Student: A tryptophan on a helix of the target, a YcfA family protein from Halobacteria, lies against several side chains of our minibinder. I'd like to understand the site around it.

The target is: MAKGTFSGKEIVKVMVNSGIYEWDRTNGDHAILRWEPPADHDSDARTVPVPLHDEVNMGTLRSIAEQAGAKDFDEFCAWIKRNR

The starting binder is: MTIEEEMNKLYEEFSRELDEILENLKKKGLSEGEAEKIVDAKAKDAKYEIGEKAFQSGDSNALQFMMSMIFEVFRKVEEIKEKIKQ

Co-folded model of the target and the binder:
């Protein structure tokens, strides 16, 4: 299955292993991932909640990709799949 | 220029800046602590710019290349910090 069948742990693993997202905290059943801009940038931090379910549904996965700043959902999923 | 070439250019600018910090350390009177703070700030800037390029591309190959570039940023920082300490 090319997309819609990732666990939350797989998504967190790939995003944190990318070297730019950090696991900020766990809030209930969610990992909260954060990408903090440099102090002198006029940009908001990106905050991406990832539910730690065994199967993250496609709607939630699309929301994760959008919050992470990915411009193409299918390419984001391909990236996760390559690195899970 | 491809997105990968743009990210590599950002890395190379970063790498050159770090080399300059090391070369000018004695000449400019920087302490080791001051030099390391500048190195850390430049690394954060480089990672941010590279990451933004990769995610804005919408290309999984660019995201994969970003990961190698971020690793190279980390490796360069470690190299320079070791040389600062002699």

Tutor: That is the target's Trp79, and the binder approaches the site with its second and third helices. All structures and binding effects here are predictions, not experimental findings. Each step makes one swap in the incumbent, the best binder so far, and is judged against it.

Student: Is Ser60Tyr beneficial, detrimental or neutral?

Tutor: Strongly detrimental, by prediction. In helix 3, Ser60 hydrogen-bonds to the target's Glu75 and Arg82 and nestles against Glu75 and Trp79. Tyrosine yields no reliable complex, probably because its ring is too bulky here.

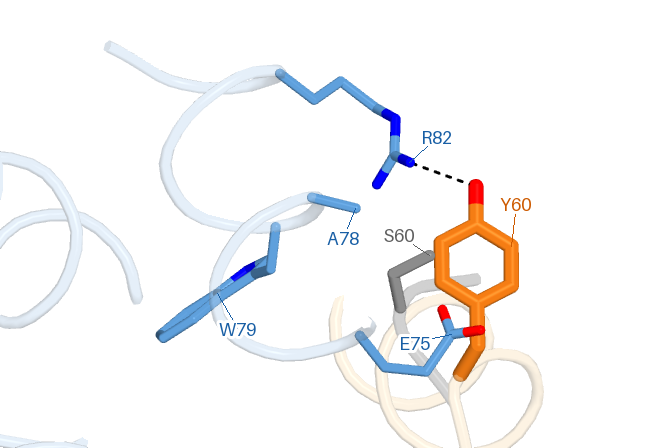
Ser60Tyr, with the old side chain gray, the new one orange, and the target's Glu75, Trp79 and Arg82 blue. Each close-up shows one of several predicted models, with close polar atoms joined by dashes; the description keeps to bonds found in a majority of the models.

Student: What does Leu63Gln do to affinity?

Tutor: Predicted affinity falls sharply. Leu63, also in helix 3, rests on the target's Trp79, while the glutamine variant has no dependable placement. A polar amide may be a poor partner for that ring.

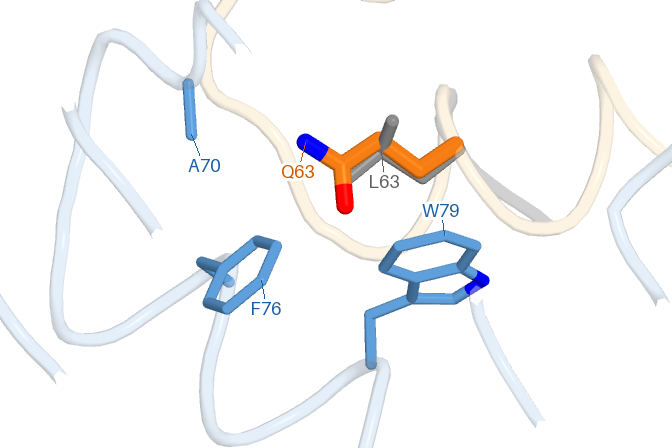
Leu63Gln laid onto the incumbent's pose, with the target's Ala70, Phe76 and Trp79.

Student: How would Leu63Val change engagement?

Tutor: It greatly weakens modelled engagement, again leaving the pose uncertain. Valine is nonpolar but shorter and less suited to helices, so the contact with the target's Trp79 seems to need leucine's reach as well as its greasiness.

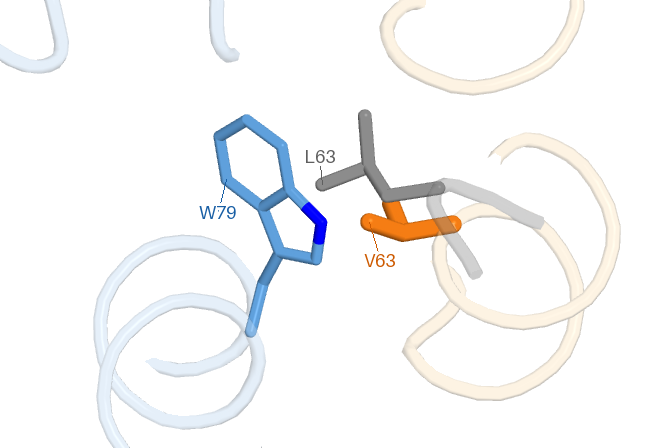
Leu63Val beside the target's Trp79.

Student: Will the target be bound less tightly after Gln64Asp?

Tutor: No, more tightly, the prediction says. Gln64 in helix 3 lies against the target's Arg82 and hydrogen-bonds to Asn83. Aspartate keeps that bond and forms a salt bridge with Arg82. The charge pairing apparently outweighs the loss of hydrogen bonds from binder Lys44 to the target's Pro37 backbone and from binder Asn61 to Arg82. This becomes the incumbent.

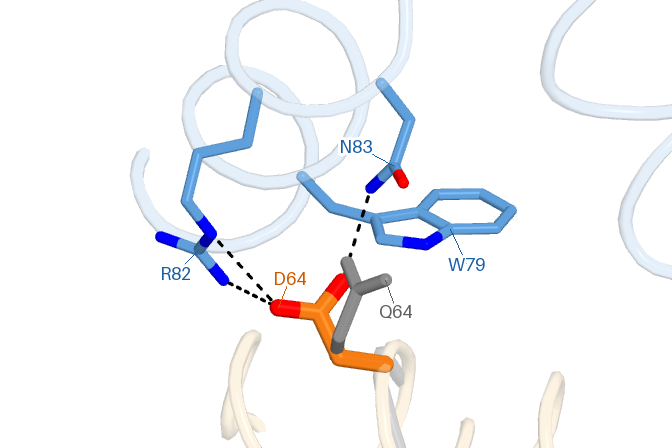
Gln64Asp with the target's Trp79, Arg82 and Asn83.

Student: Which label suits Ile70Leu?

Tutor: Heavily detrimental, as computed. Ile70, further along helix 3, covers the target's loop residues Gly19 and Ile20. Leucine is the same size yet gives no trustworthy pose, suggesting that the position of the branch matters.

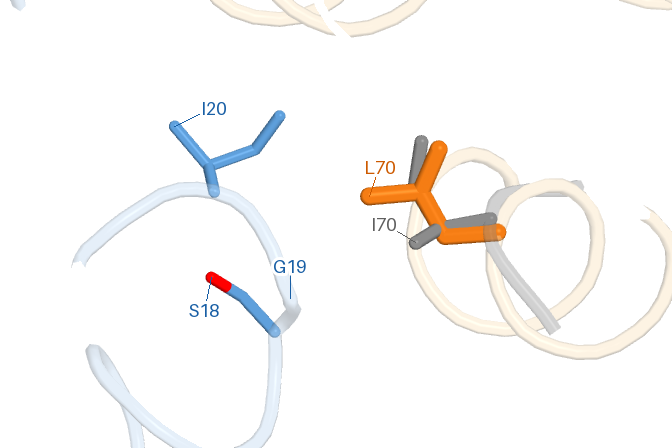
Ile70Leu near the target's Ser18, Gly19 and Ile20.

Student: How does affinity respond to Lys47Ile?

Tutor: It is predicted to decrease. Lys47 in helix 2 only grazes the target's Gly19, Ile20 and Trp35, and isoleucine brushes just the glycine and Ile20. Binder Phe55 also loses touch with the target's Ala68, but these small changes offer no clear cause.

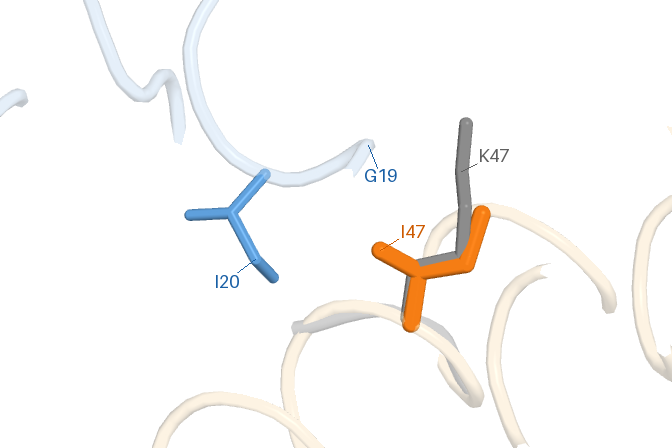
Lys47Ile beside the target's Gly19 and Ile20.

Student: What would Glu52Met do to engagement?

Tutor: It strengthens predicted engagement. Glu52 in helix 2 lies on the target's Trp35 and forms a salt bridge with its Arg46. Methionine gives up the bridge and stays on the ring, where a flexible, nonpolar chain is plausibly the better match. The incumbent now carries Asp64 and Met52.

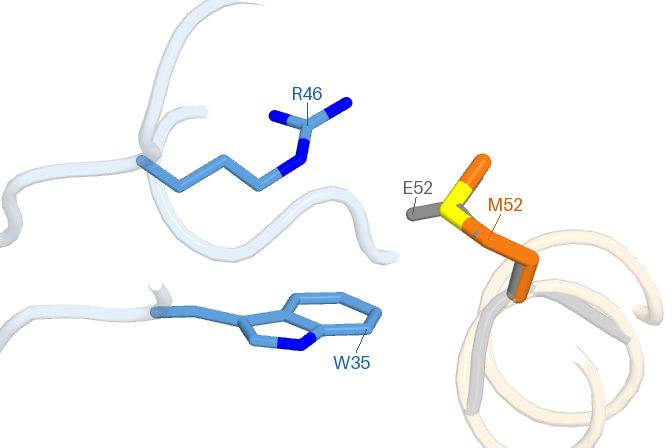
Glu52Met with the target's Trp35 and Arg46.

Student: Is the target held less tightly with Gln56Ile?

Tutor: Yes, less tightly, in the model. Either side chain, at this spot in helix 2, merely skims the target's Lys71, so the contacts leave the decline unexplained.

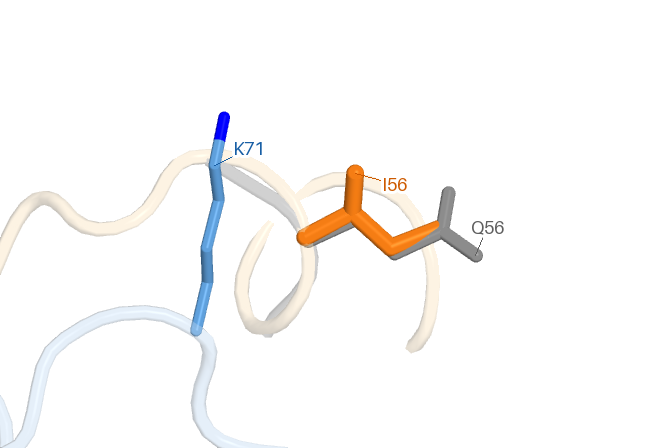
Gln56Ile beside the target's Lys71.

Student: How would you classify Phe55Leu?

Tutor: As markedly detrimental in the prediction. From helix 2, Phe55 touches the target's Trp35, Ala68, Gly69, Ala70 and Trp79. Leucine retains Trp35, Gly69 and a backbone hydrogen bond with the target's Lys71, but misses the rest. Binder Glu49 gains a hydrogen bond to the target's His41, while binder Met67 leaves its Asn83. The broad ring seems necessary to span the space between the tryptophans.

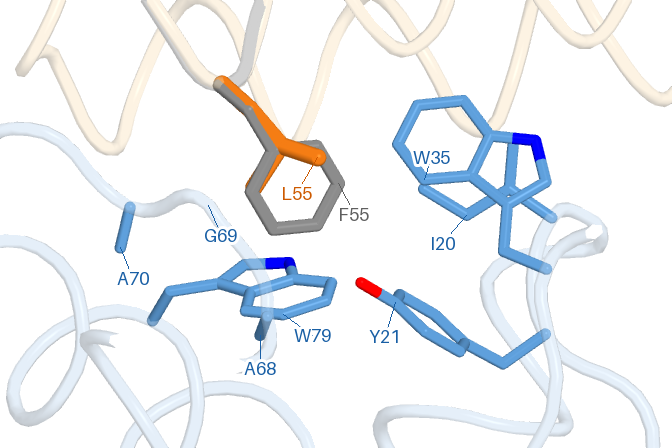
Phe55Leu among the target's Trp35, Ala68, Gly69, Ala70 and Trp79.

Student: What is the effect of Ile70Pro on affinity?

Tutor: Expected affinity drops steeply. Isoleucine's fit against the target's Gly19 and Ile20 gives way to an uncertain pose. Proline has less reach and lacks the backbone NH that a helix relies on, so it may also distort helix 3.

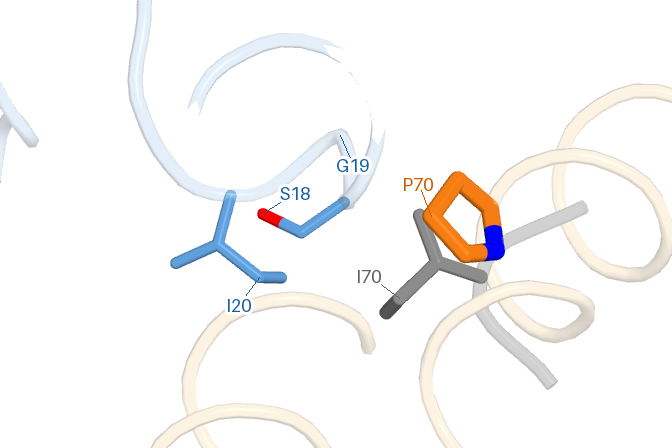
Ile70Pro near the target's Ser18, Gly19 and Ile20.

Student: How does Lys47Tyr alter engagement?

Tutor: Computed engagement is much weaker. The lysine hardly meets the target's Gly19 and Ile20, yet with tyrosine no convincing complex emerges.

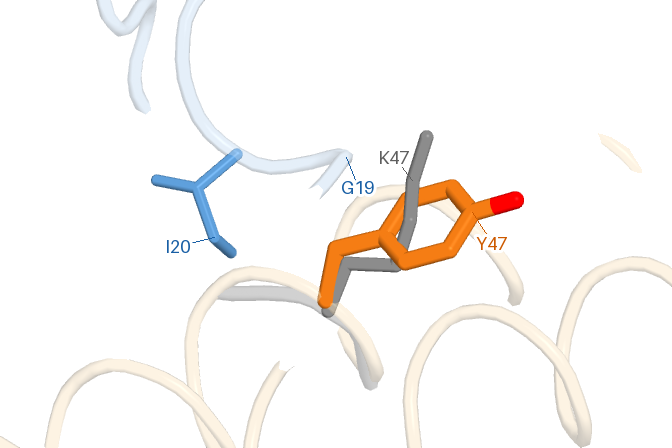
Lys47Tyr laid onto the incumbent's pose, with the target's Gly19 and Ile20.

Student: Does Lys47Ser loosen the binder's hold?

Tutor: Yes, the predicted hold is far looser, and the placement is again unreliable. Since small, branched and aromatic replacements all lose, crowding alone cannot be the reason. Lysine may support the binder's own helix or charge balance, though its faint target contacts cannot tell us.

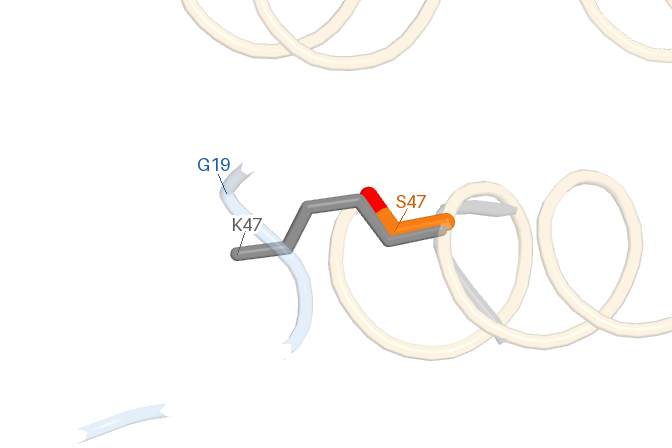
Lys47Ser laid onto the incumbent's pose, with the target's Gly19.

Student: Is Asp64Pro helpful, harmful or neutral?

Tutor: Very harmful, according to the model. Aspartate pairs with the target's Arg82 and hydrogen-bonds to Asn83, whereas the proline variant finds no secure pose. Proline's side chain can supply neither interaction and probably strains helix 3.

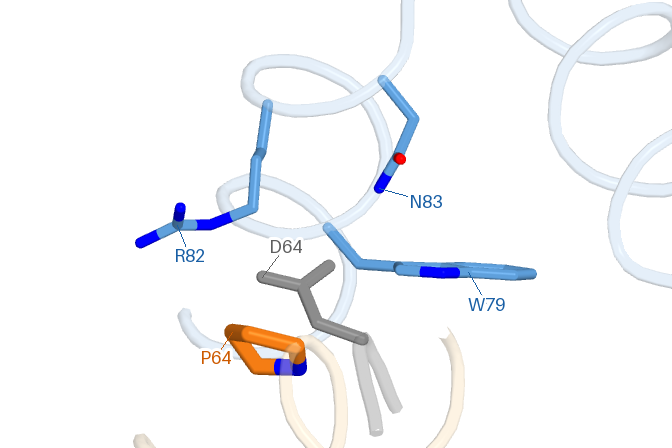
Asp64Pro with the target's Trp79, Arg82 and Asn83.

Student: Where does affinity go with Asp45Ser?

Tutor: Predicted affinity increases. Asp45 in helix 2 touches the target's Pro38 but sits near its Asp40, another negative charge. Serine preserves the proline contact and presumably relieves the repulsion. It joins Met52 and Asp64 in the incumbent.

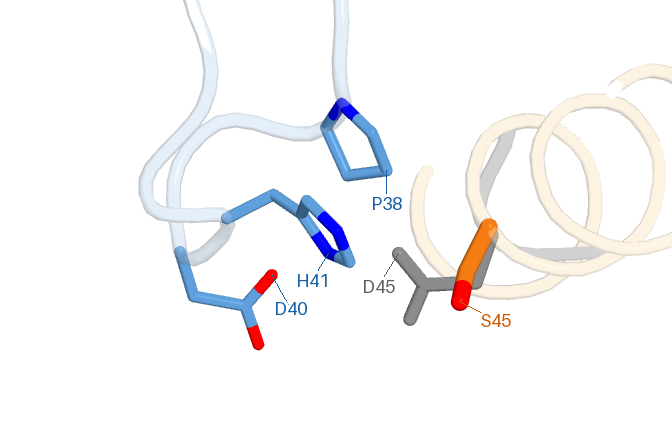
Asp45Ser near the target's Pro38, Asp40 and His41.

Student: How would engagement differ with Tyr48Asp?

Tutor: It weakens drastically in the prediction. Tyr48 in helix 2 lies against the target's Trp35, Pro37, Pro38 and His41 and hydrogen-bonds to Ser43. Aspartate produces no credible pose, likely because a short, charged group cannot replace that wide aromatic surface.

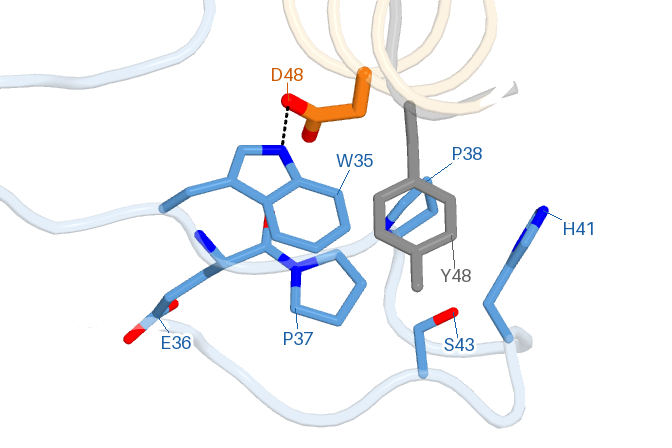
Tyr48Asp among the target's Trp35, Pro37, Pro38, His41 and Ser43.

Student: Will binding be less tight after Ile70Tyr?

Tutor: Yes, it is expected to be much less tight, with no well-defined complex. Taken with leucine and proline, this suggests that the target's Gly19 and Ile20 suit isoleucine's particular shape.

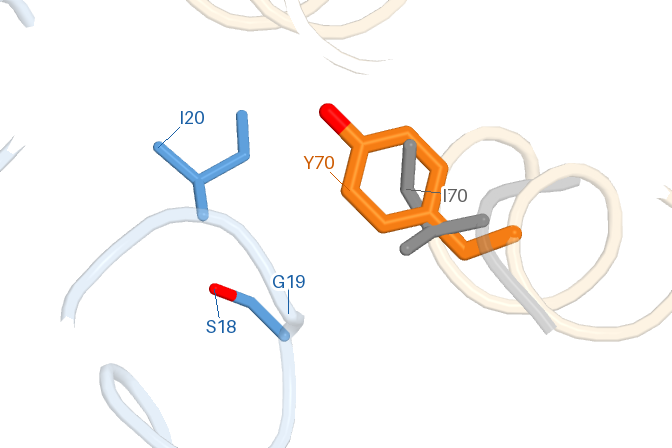
Ile70Tyr near the target's Ser18, Gly19 and Ile20.

Student: Which design comes out best overall?

Tutor: The one combining Gln64Asp, Glu52Met and Asp45Ser. It is predicted to bind far better than the start, with a confidently modelled interface.

Its sequence is: MTIEEEMNKLYEEFSRELDEILENLKKKGLSEGEAEKIVDAKAKSAKYEIGMKAFQSGDSNALDFMMSMIFEVFRKVEEIKEKIKQ

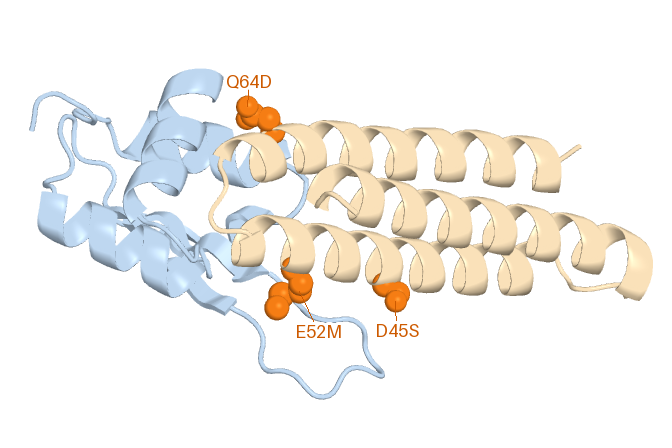
The final complex, with the target pale blue, the binder pale orange, and the side chains at Ser45, Met52 and Asp64 as orange spheres.

Student: So what does this target want from a binder?

Tutor: In helix 2, the predictions favor aromatic rings, with Tyr48 against the target's Trp35 and proline loop, and Phe55 between its Trp35 and Trp79. They prefer nonpolar Met52 on the target's Trp35 and uncharged Ser45 near its Asp40. Binder Lys47 and Gln56 are worth keeping, though the reasons are unclear.

In helix 3, they favor small, polar Ser60 by the target's Glu75, Leu63 on its Trp79, acidic Asp64 facing its Arg82, and Ile70 over its Gly19 and Ile20. They argue against bulk at binder position 60, shorter or polar substitutes for the nonpolar anchors, proline within this helix, and an acid at position 45. Even a swap as conservative as isoleucine to leucine can be costly in these models.